# Exploring a minibinder's interface with a cyclophilin-like domain

The target is a cyclophilin-like domain-containing protein from Campylobacter.

Target sequence: MEIKFSFDGNAFLIVLDDNAAAREFYAMLPLEFEMSDYVGKEKIAHLDKRLSLENMQGYEPQIGDFFYFSPWGNIGIFYEKQPPYTGLIKLGVIKEPKEELIKRLRDKKQNFKAIIEKHSK

Starting binder: GRPLSELEELELQMERNYRKYKKEMRRIAREGAKLGPDSEAGKEMLKKAKQFARQNMMPEKLMKEDIEEVLAEQ

Modelled complex:
């Protein structure tokens, strides 16, 4: 499963993991989000529907991971390193080349609209 | 009665965490406010307060309200 993340006239691909939350998220697409910055390390948006609570133990996030944080009901992308959090569920990862998207997210200082949609071959 | 759902259990845990960690989160936020909320050092401390709340699974809305309240006290 691949999805397309679009903002400011650019589009980037994300490869979704095979887990319950990622499959549920995929089934909701397309969606439009107001993205905001979290602590200079993440771009996040609220998701109106709760995803599966499987894998609530958390994991060690990597830059470029696409995630769901269940306690706050947020999806997002890490553009800087963060520690593990209970309730952090990996949904996928930015497909190569990820450095360009990471730079654009790091440089984006204001809230922005993003569109996420299914990507078929 | 029926068992609590997984979501209801999560919400109850977050409320317990809020009661347990509220004072420490606010202490960190006050240090940021004293340094100046627009200064680099102050902004970094305020980010630390937010990260503390997330690490301890505190409710997002209550964390935001508390930080706003701390800033208004200055």
């Amino acid at each position: 499963m691949e999805i397309k993340f679009s903002f400011d006239g650019n589009a980037f691909l994300i490869v979704l993991d095979d887990n319950a939350a990622a499959r549920e998220f995929y089934a909701m697409l397309p969606l439009e989000f107001e993205m905001s910055d979290y602590v200079g390390k993440e771009k996040i948006a609220h998701l109106d529907k709760r995803l599966s609570l499987e894998n609530m133990q958390g994991y060690e996030p990597q830059i470029g991971d696409f995630f769901y944080f269940s306690p706050w009901g947020n999806i997002g992308i890490f553009y800087e390193k963060q520690p593990p959090y209970t309730g952090l569920i990996k949904l996928g990862v930015i497909k190569e080349p990820k450095e360009e998207l990471i730079k654009r997210l790091r440089d984006k200082k204001q809230n922005f609209k993003a569109i996420i949609e299914k990507h078929s071959k | 009665g029926r068992p609590l759902s997984e979501l209801e259990e999560l919400e109850l845990q977050m409320e317990r965490n809020y009661r347990k960690y509220k004072k420490e989160m606010r202490r960190i936020a006050r240090e940021g406010a004293k340094l100046g909320p627009d200064s680099e050092a102050g902004k970094e401390m305020l980010k630390k307060a937010k990260q503390f709340a997330r690490q301890n699974m505190m409710p997002e809305k209550l964390m935001k309200e508390d930080i706003e309240e701390v800033l208004a006290e200055q």

Every structure and binding outcome here is a prediction, with no laboratory measurement behind it.

## Helix 2 and the rim of helix 1

The binder's Lys47, in helix 2, rests against target Val39. How does binding shift, if at all, with K47F?

Result: Predicted binding shifts upward, and this variant becomes the parent sequence, on which further mutations are built. Phe47 keeps the contact and also reaches target Lys41. A broad ring probably covers the valine and the lysine's hydrocarbon stem better than a flexible, charged chain does.

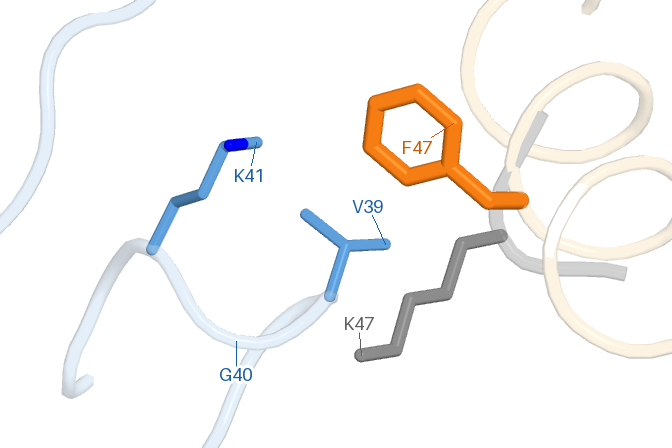
K47F beside target Val39, Gly40 and Lys41, with the old side chain gray, the new one orange and target residues blue. Throughout, dashed lines are the polar contacts of just the one model drawn; only those that persist from model to model count as bonds in the text.

In helix 1, binder Glu6 grazes target Leu53, while the binder's loop residue Pro37 has no lasting target contact. Is E6P+P37A a better binder than the parent sequence?

Result: No, it is predicted to be poorer. Neither position changes its contacts. Binder Leu10 and Lys50 gain packing, but binder Gln51 loses its hydrogen bond to target Tyr38. Either proline change might alter the backbone's preferred shape.

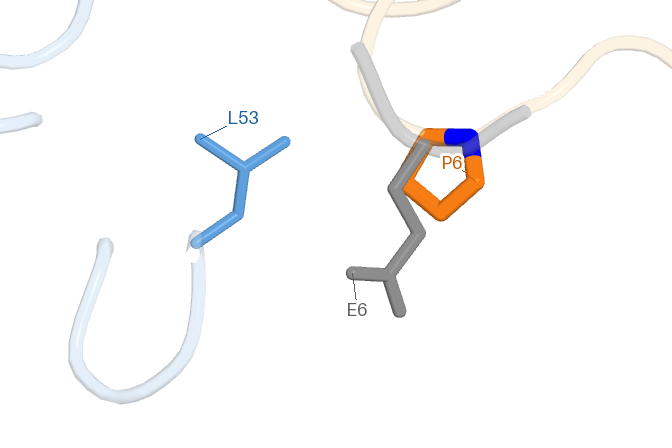
E6P beside target Leu53.

Further along helix 1, binder Glu11 brushes target Arg50. What happens to affinity with E11W?

Result: Predicted affinity holds about steady, and the parent sequence stays. Trp11 finds no regular partner, which suggests that its large ring has little to cover here.

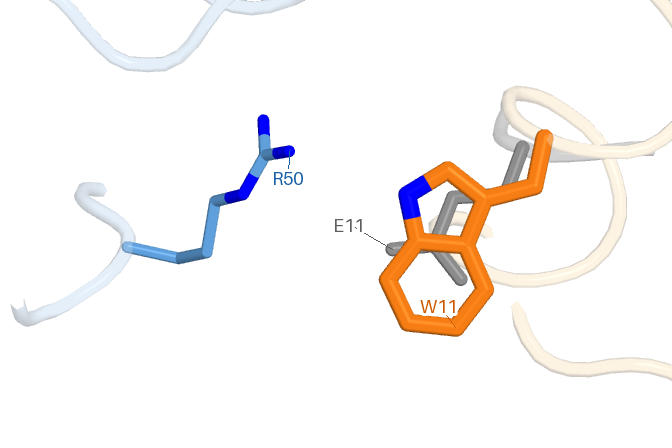
E11W near target Arg50.

Binder Glu6 and the loop residue Pro59 only skim target Leu53 and Trp72, respectively. Does E6L+P59A make a weaker binder?

Result: Yes, it is predicted to be weaker. Both replacements remain just as peripheral, so the contacts offer no explanation.

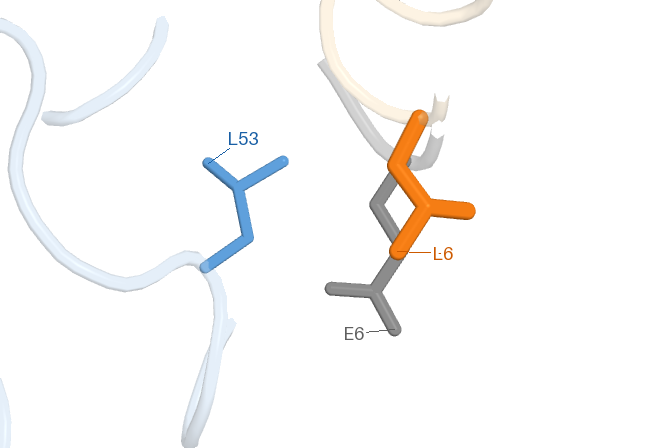
E6L beside target Leu53.

E6D shortens binder Glu6, on the fringe of target Leu53, while keeping its charge. Does it leave the target bound more firmly?

Result: No, about as firmly in the model, and the mutation is not kept. Asp6 still grazes target Leu53, and binder Leu10 now leans on that residue without evident benefit.

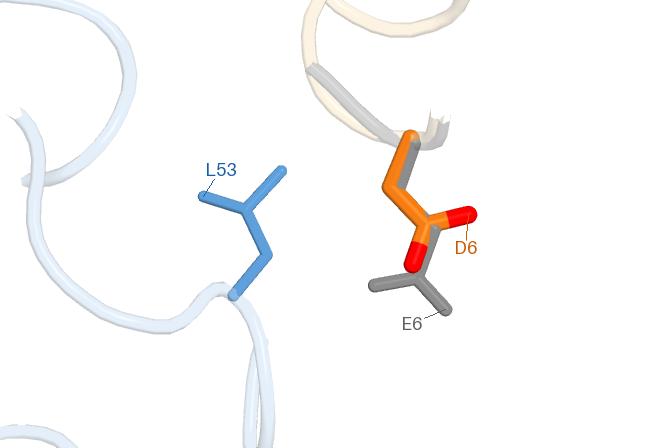
E6D beside target Leu53.

## The contact faces of helices 2 and 3

Binder Phe47 lies across target Val39 and Lys41. How does binding shift with F47L?

Result: Predicted binding shifts sharply downward. Leu47 touches target Val39 but misses Lys41. Being hydrophobic is apparently not enough, and the ring's reach or flat shape may be what matters.

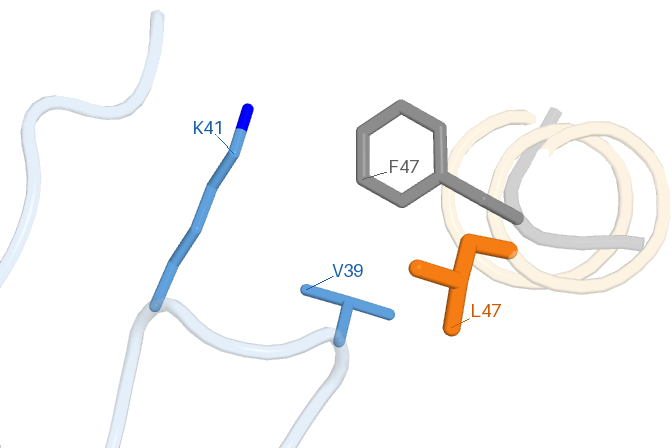
F47L with target Val39 and Lys41.

In helix 3, binder Glu60 hydrogen-bonds to target His46 and sits against Trp72. Is E60V a better binder than the parent sequence?

Result: No, it is modelled as a poorer one. Val60 still meets target Trp72, but its side chain cannot hydrogen-bond, a plausible cause of the decline. Elsewhere, binder Lys50 leaves target Val39, and binder Gln51 loses its bonds to target Tyr38 and Gln82.

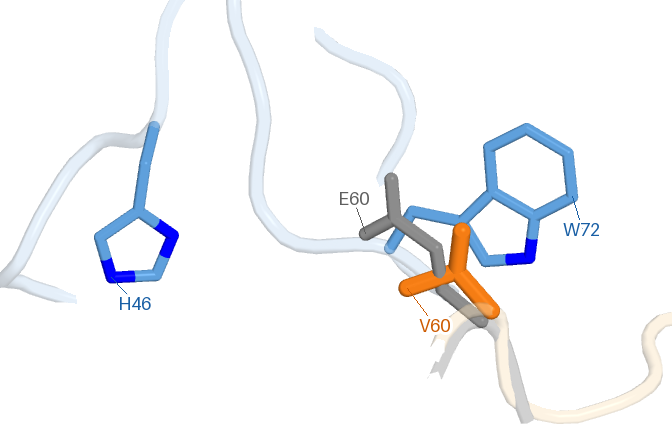
E60V with target His46 and Trp72.

Binder Leu7 rests on target Arg50. Binder Arg54, in helix 2, nestles among target Tyr38, Phe69, Trp72 and Tyr85 and forms a salt bridge with Glu42. What happens to affinity with L7N+R54I?

Result: Predicted affinity falls steeply. Asn7 hydrogen-bonds to target Arg50, and Ile54 touches the same aromatic rings, but the salt bridge is gone. So are binder Gln51's bonds to target Tyr38 and Tyr85. The missing charge is a likely culprit, though this pair cannot isolate it.

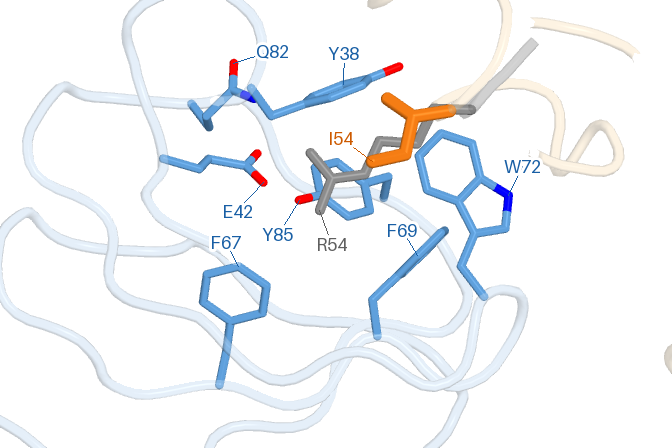
R54I among target Tyr38, Glu42, Phe69, Trp72 and Tyr85.

Binder Phe47 covers target Val39 and Lys41, while binder Gln55 lies against target Tyr85 and hydrogen-bonds to the backbone of Pro84. Does F47K+Q55E make a weaker binder?

Result: Yes, computed binding is weaker. Lys47 retains only target Val39, and Glu55 only target Tyr85. Charged glutamate cannot donate a hydrogen bond as glutamine does, but undoing K47F could explain the loss by itself.

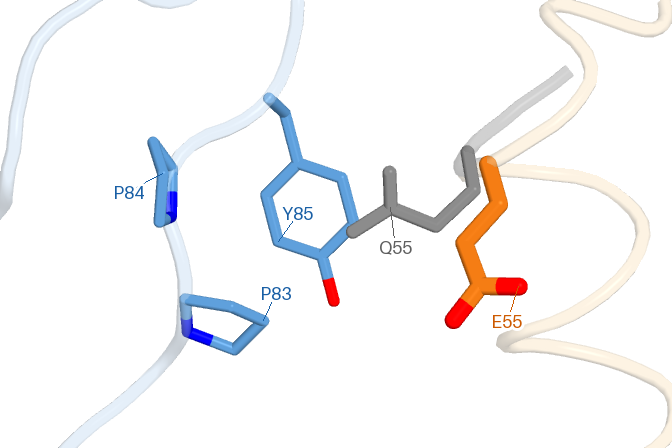
Q55E with target Pro83, Pro84 and Tyr85.

## Helix 1 leucines and the aromatic pocket

Binder Leu10 makes a nonpolar contact with target Met56. Does L10K leave the target bound more firmly?

Result: No, far less firmly by prediction, and the variant cannot be placed reliably on the target. Pushing a charged amine into a greasy patch probably costs too much, since it must shed its water.

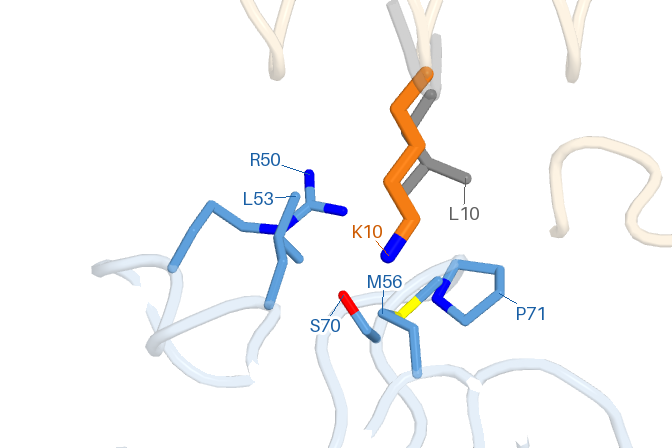
L10K, overlaid on the parent sequence's pose, with target Leu53, Met56 and Pro71.

Binder Arg54 occupies the target's aromatic pocket and pairs with its Glu42. How does binding shift with R54W?

Result: Predicted binding shifts far downward, leaving no trustworthy bound arrangement. Tryptophan might seem a natural partner for aromatic walls, but it lacks the positive charge and may be too wide.

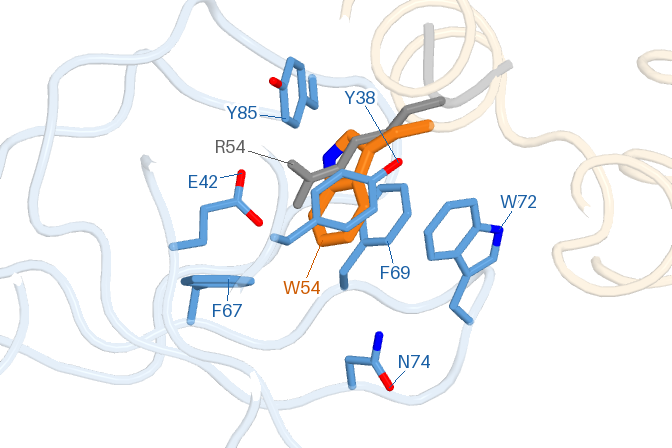
R54W with target Tyr38, Glu42, Phe69, Trp72 and Tyr85.

Binder Leu7 touches target Arg50, and binder Phe47 spans target Val39 and Lys41. Is L7F+F47L, which swaps the two side chains, a better binder?

Result: No, it is predicted to be much poorer. Phe7 adds a contact with target Leu53, but Leu47 misses target Lys41, and binder Gln51 drops its bond to target Tyr38. F47L alone is already very costly, and the new ring does not rescue it.

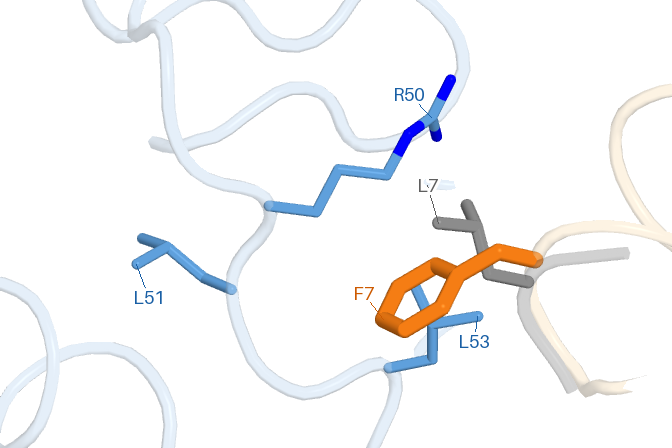
L7F with target Arg50, Leu51 and Leu53.

Next to binder Arg54 and its salt bridge, binder Gln55 engages target Pro84 and Tyr85. What happens to affinity with R54N+Q55H?

Result: Computed affinity falls a long way, and the placement is too uncertain to read contacts from. Short, neutral asparagine is presumably a poor substitute for arginine, though histidine may share the blame.

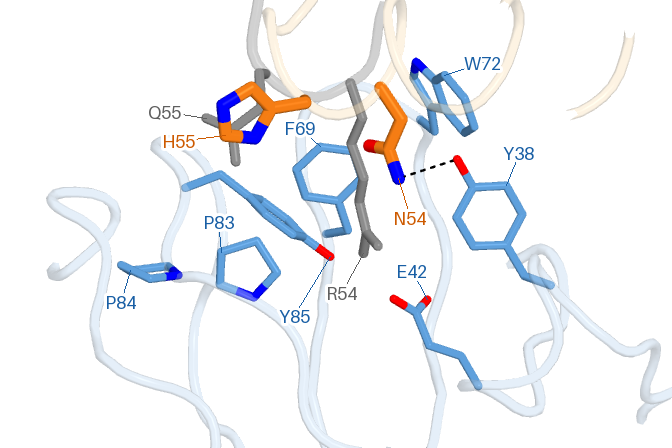
R54N+Q55H with target Glu42, Trp72, Pro84 and Tyr85.

## From the rim to the center

Binder Glu6 skims target Leu53, and binder Lys48, in helix 2, has no consistent target contact. Does E6P+K48A make a weaker binder?

Result: It is predicted to be stronger, in fact, and becomes the new parent sequence. Pro6 remains marginal and Ala48 gains no partner, so contacts do not explain the gain. Proline often suits the start of a helix and alanine its middle, so the fold may benefit. However, E6P also appears in the poorer E6P+P37A variant, and neither mutation can be credited alone.

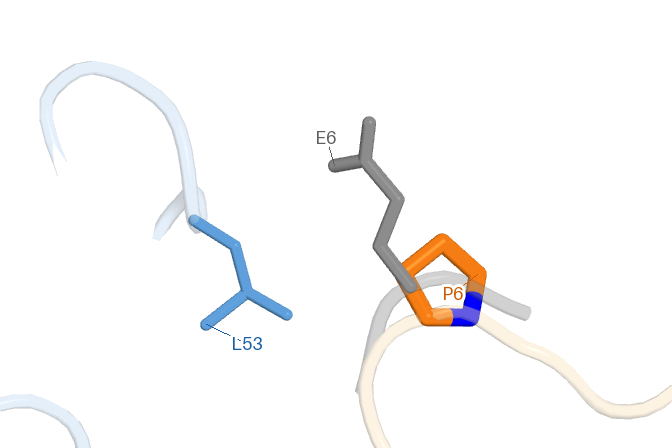
E6P next to target Leu53.

Binder Leu10 leans on target Met56, while binder Ala53, in helix 2, just reaches target Trp72. Does L10V+A53V leave the target bound more firmly?

Result: No, less firmly in the model. Val10 trades target Met56 for Pro71, and Val53 presses on target Trp72. Binder Gln51 loses its hold on target Tyr38, and binder Glu60 its packing against target His46. The branched valines may seat the helices differently.

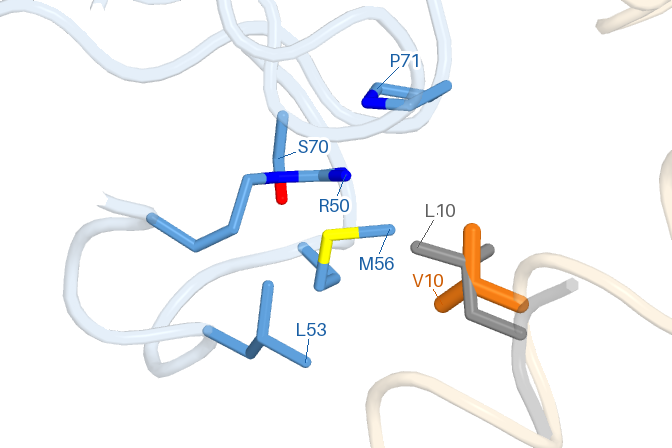
L10V with target Leu53, Met56 and Pro71.

In helix 1, binder Met14 lies against target Pro71. Is M14V a better binder than the parent sequence?

Result: No, it is predicted to be poorer. Val14 keeps that contact, and binder Leu10 and Phe47 gain others. However, binder Gln51 loses packing against target Tyr38 and Val39, as does binder Glu60 against target His46. A shorter side chain may draw helix 1 inward at their expense.

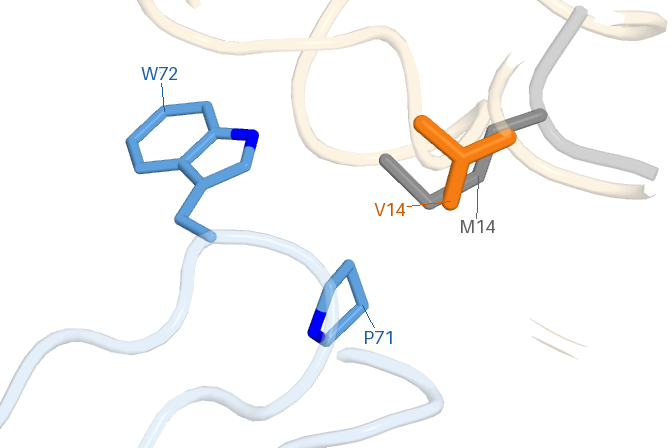
M14V with target Pro71 and Trp72.

Binder Arg54 still runs between the target's aromatic rings to its Glu42. What happens to affinity with R54S?

Result: Predicted affinity falls sharply. Ser54 hydrogen-bonds to target Tyr38 and touches Phe69 and Trp72, but reaches neither Glu42 nor Tyr85. Binder Gln51 also parts from target Tyr38 and Val39. A small polar group apparently cannot replace arginine's length and charge.

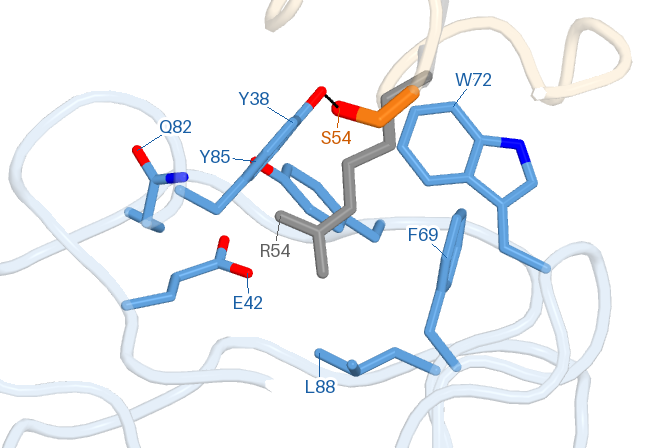
R54S among target Tyr38, Glu42, Phe69, Trp72 and Tyr85.

## What this target wants

The best design carries E6P+K47F+K48A and is predicted to bind far better than the starting binder, with a confidently modelled interface.

Final sequence: GRPLSPLEELELQMERNYRKYKKEMRRIAREGAKLGPDSEAGKEMLFAAKQFARQNMMPEKLMKEDIEEVLAEQ

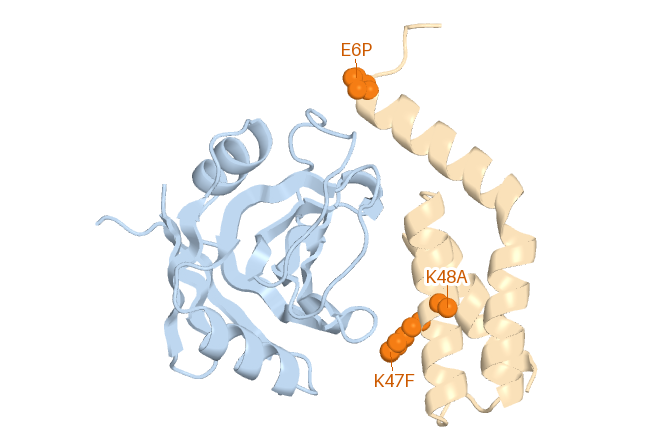
The final complex, with the target pale blue, the binder pale orange and the side chains changed by E6P+K47F+K48A as orange spheres.

The predictions favor arginine at binder position 54, lying among the target's aromatic rings and pairing with its Glu42. Every variant that replaces it fares much worse. Nearby, binder Gln51 hydrogen-bonds to target Tyr38, Gln82 and Tyr85. It is never mutated, but many poorer variants disturb its contacts.

At binder position 47, the predictions prefer an aromatic ring over target Val39 to either lysine or leucine. The ring's contact with target Lys41 is absent from the final model, so that may not be the whole reason. They also favor nonpolar side chains with enough reach in helix 1, with binder Leu10 on target Met56 and binder Met14 on target Pro71, and a hydrogen-bonding partner for target His46, supplied by binder Glu60.

The changes to avoid are a positive charge at binder position 10, a shortened side chain at 14, a nonpolar one at 60, and loss of the ring at 47 or the arginine at 54. Peripheral positions 6 and 11 tolerate some substitution, but mutations with little target contact can still move predicted binding in either direction.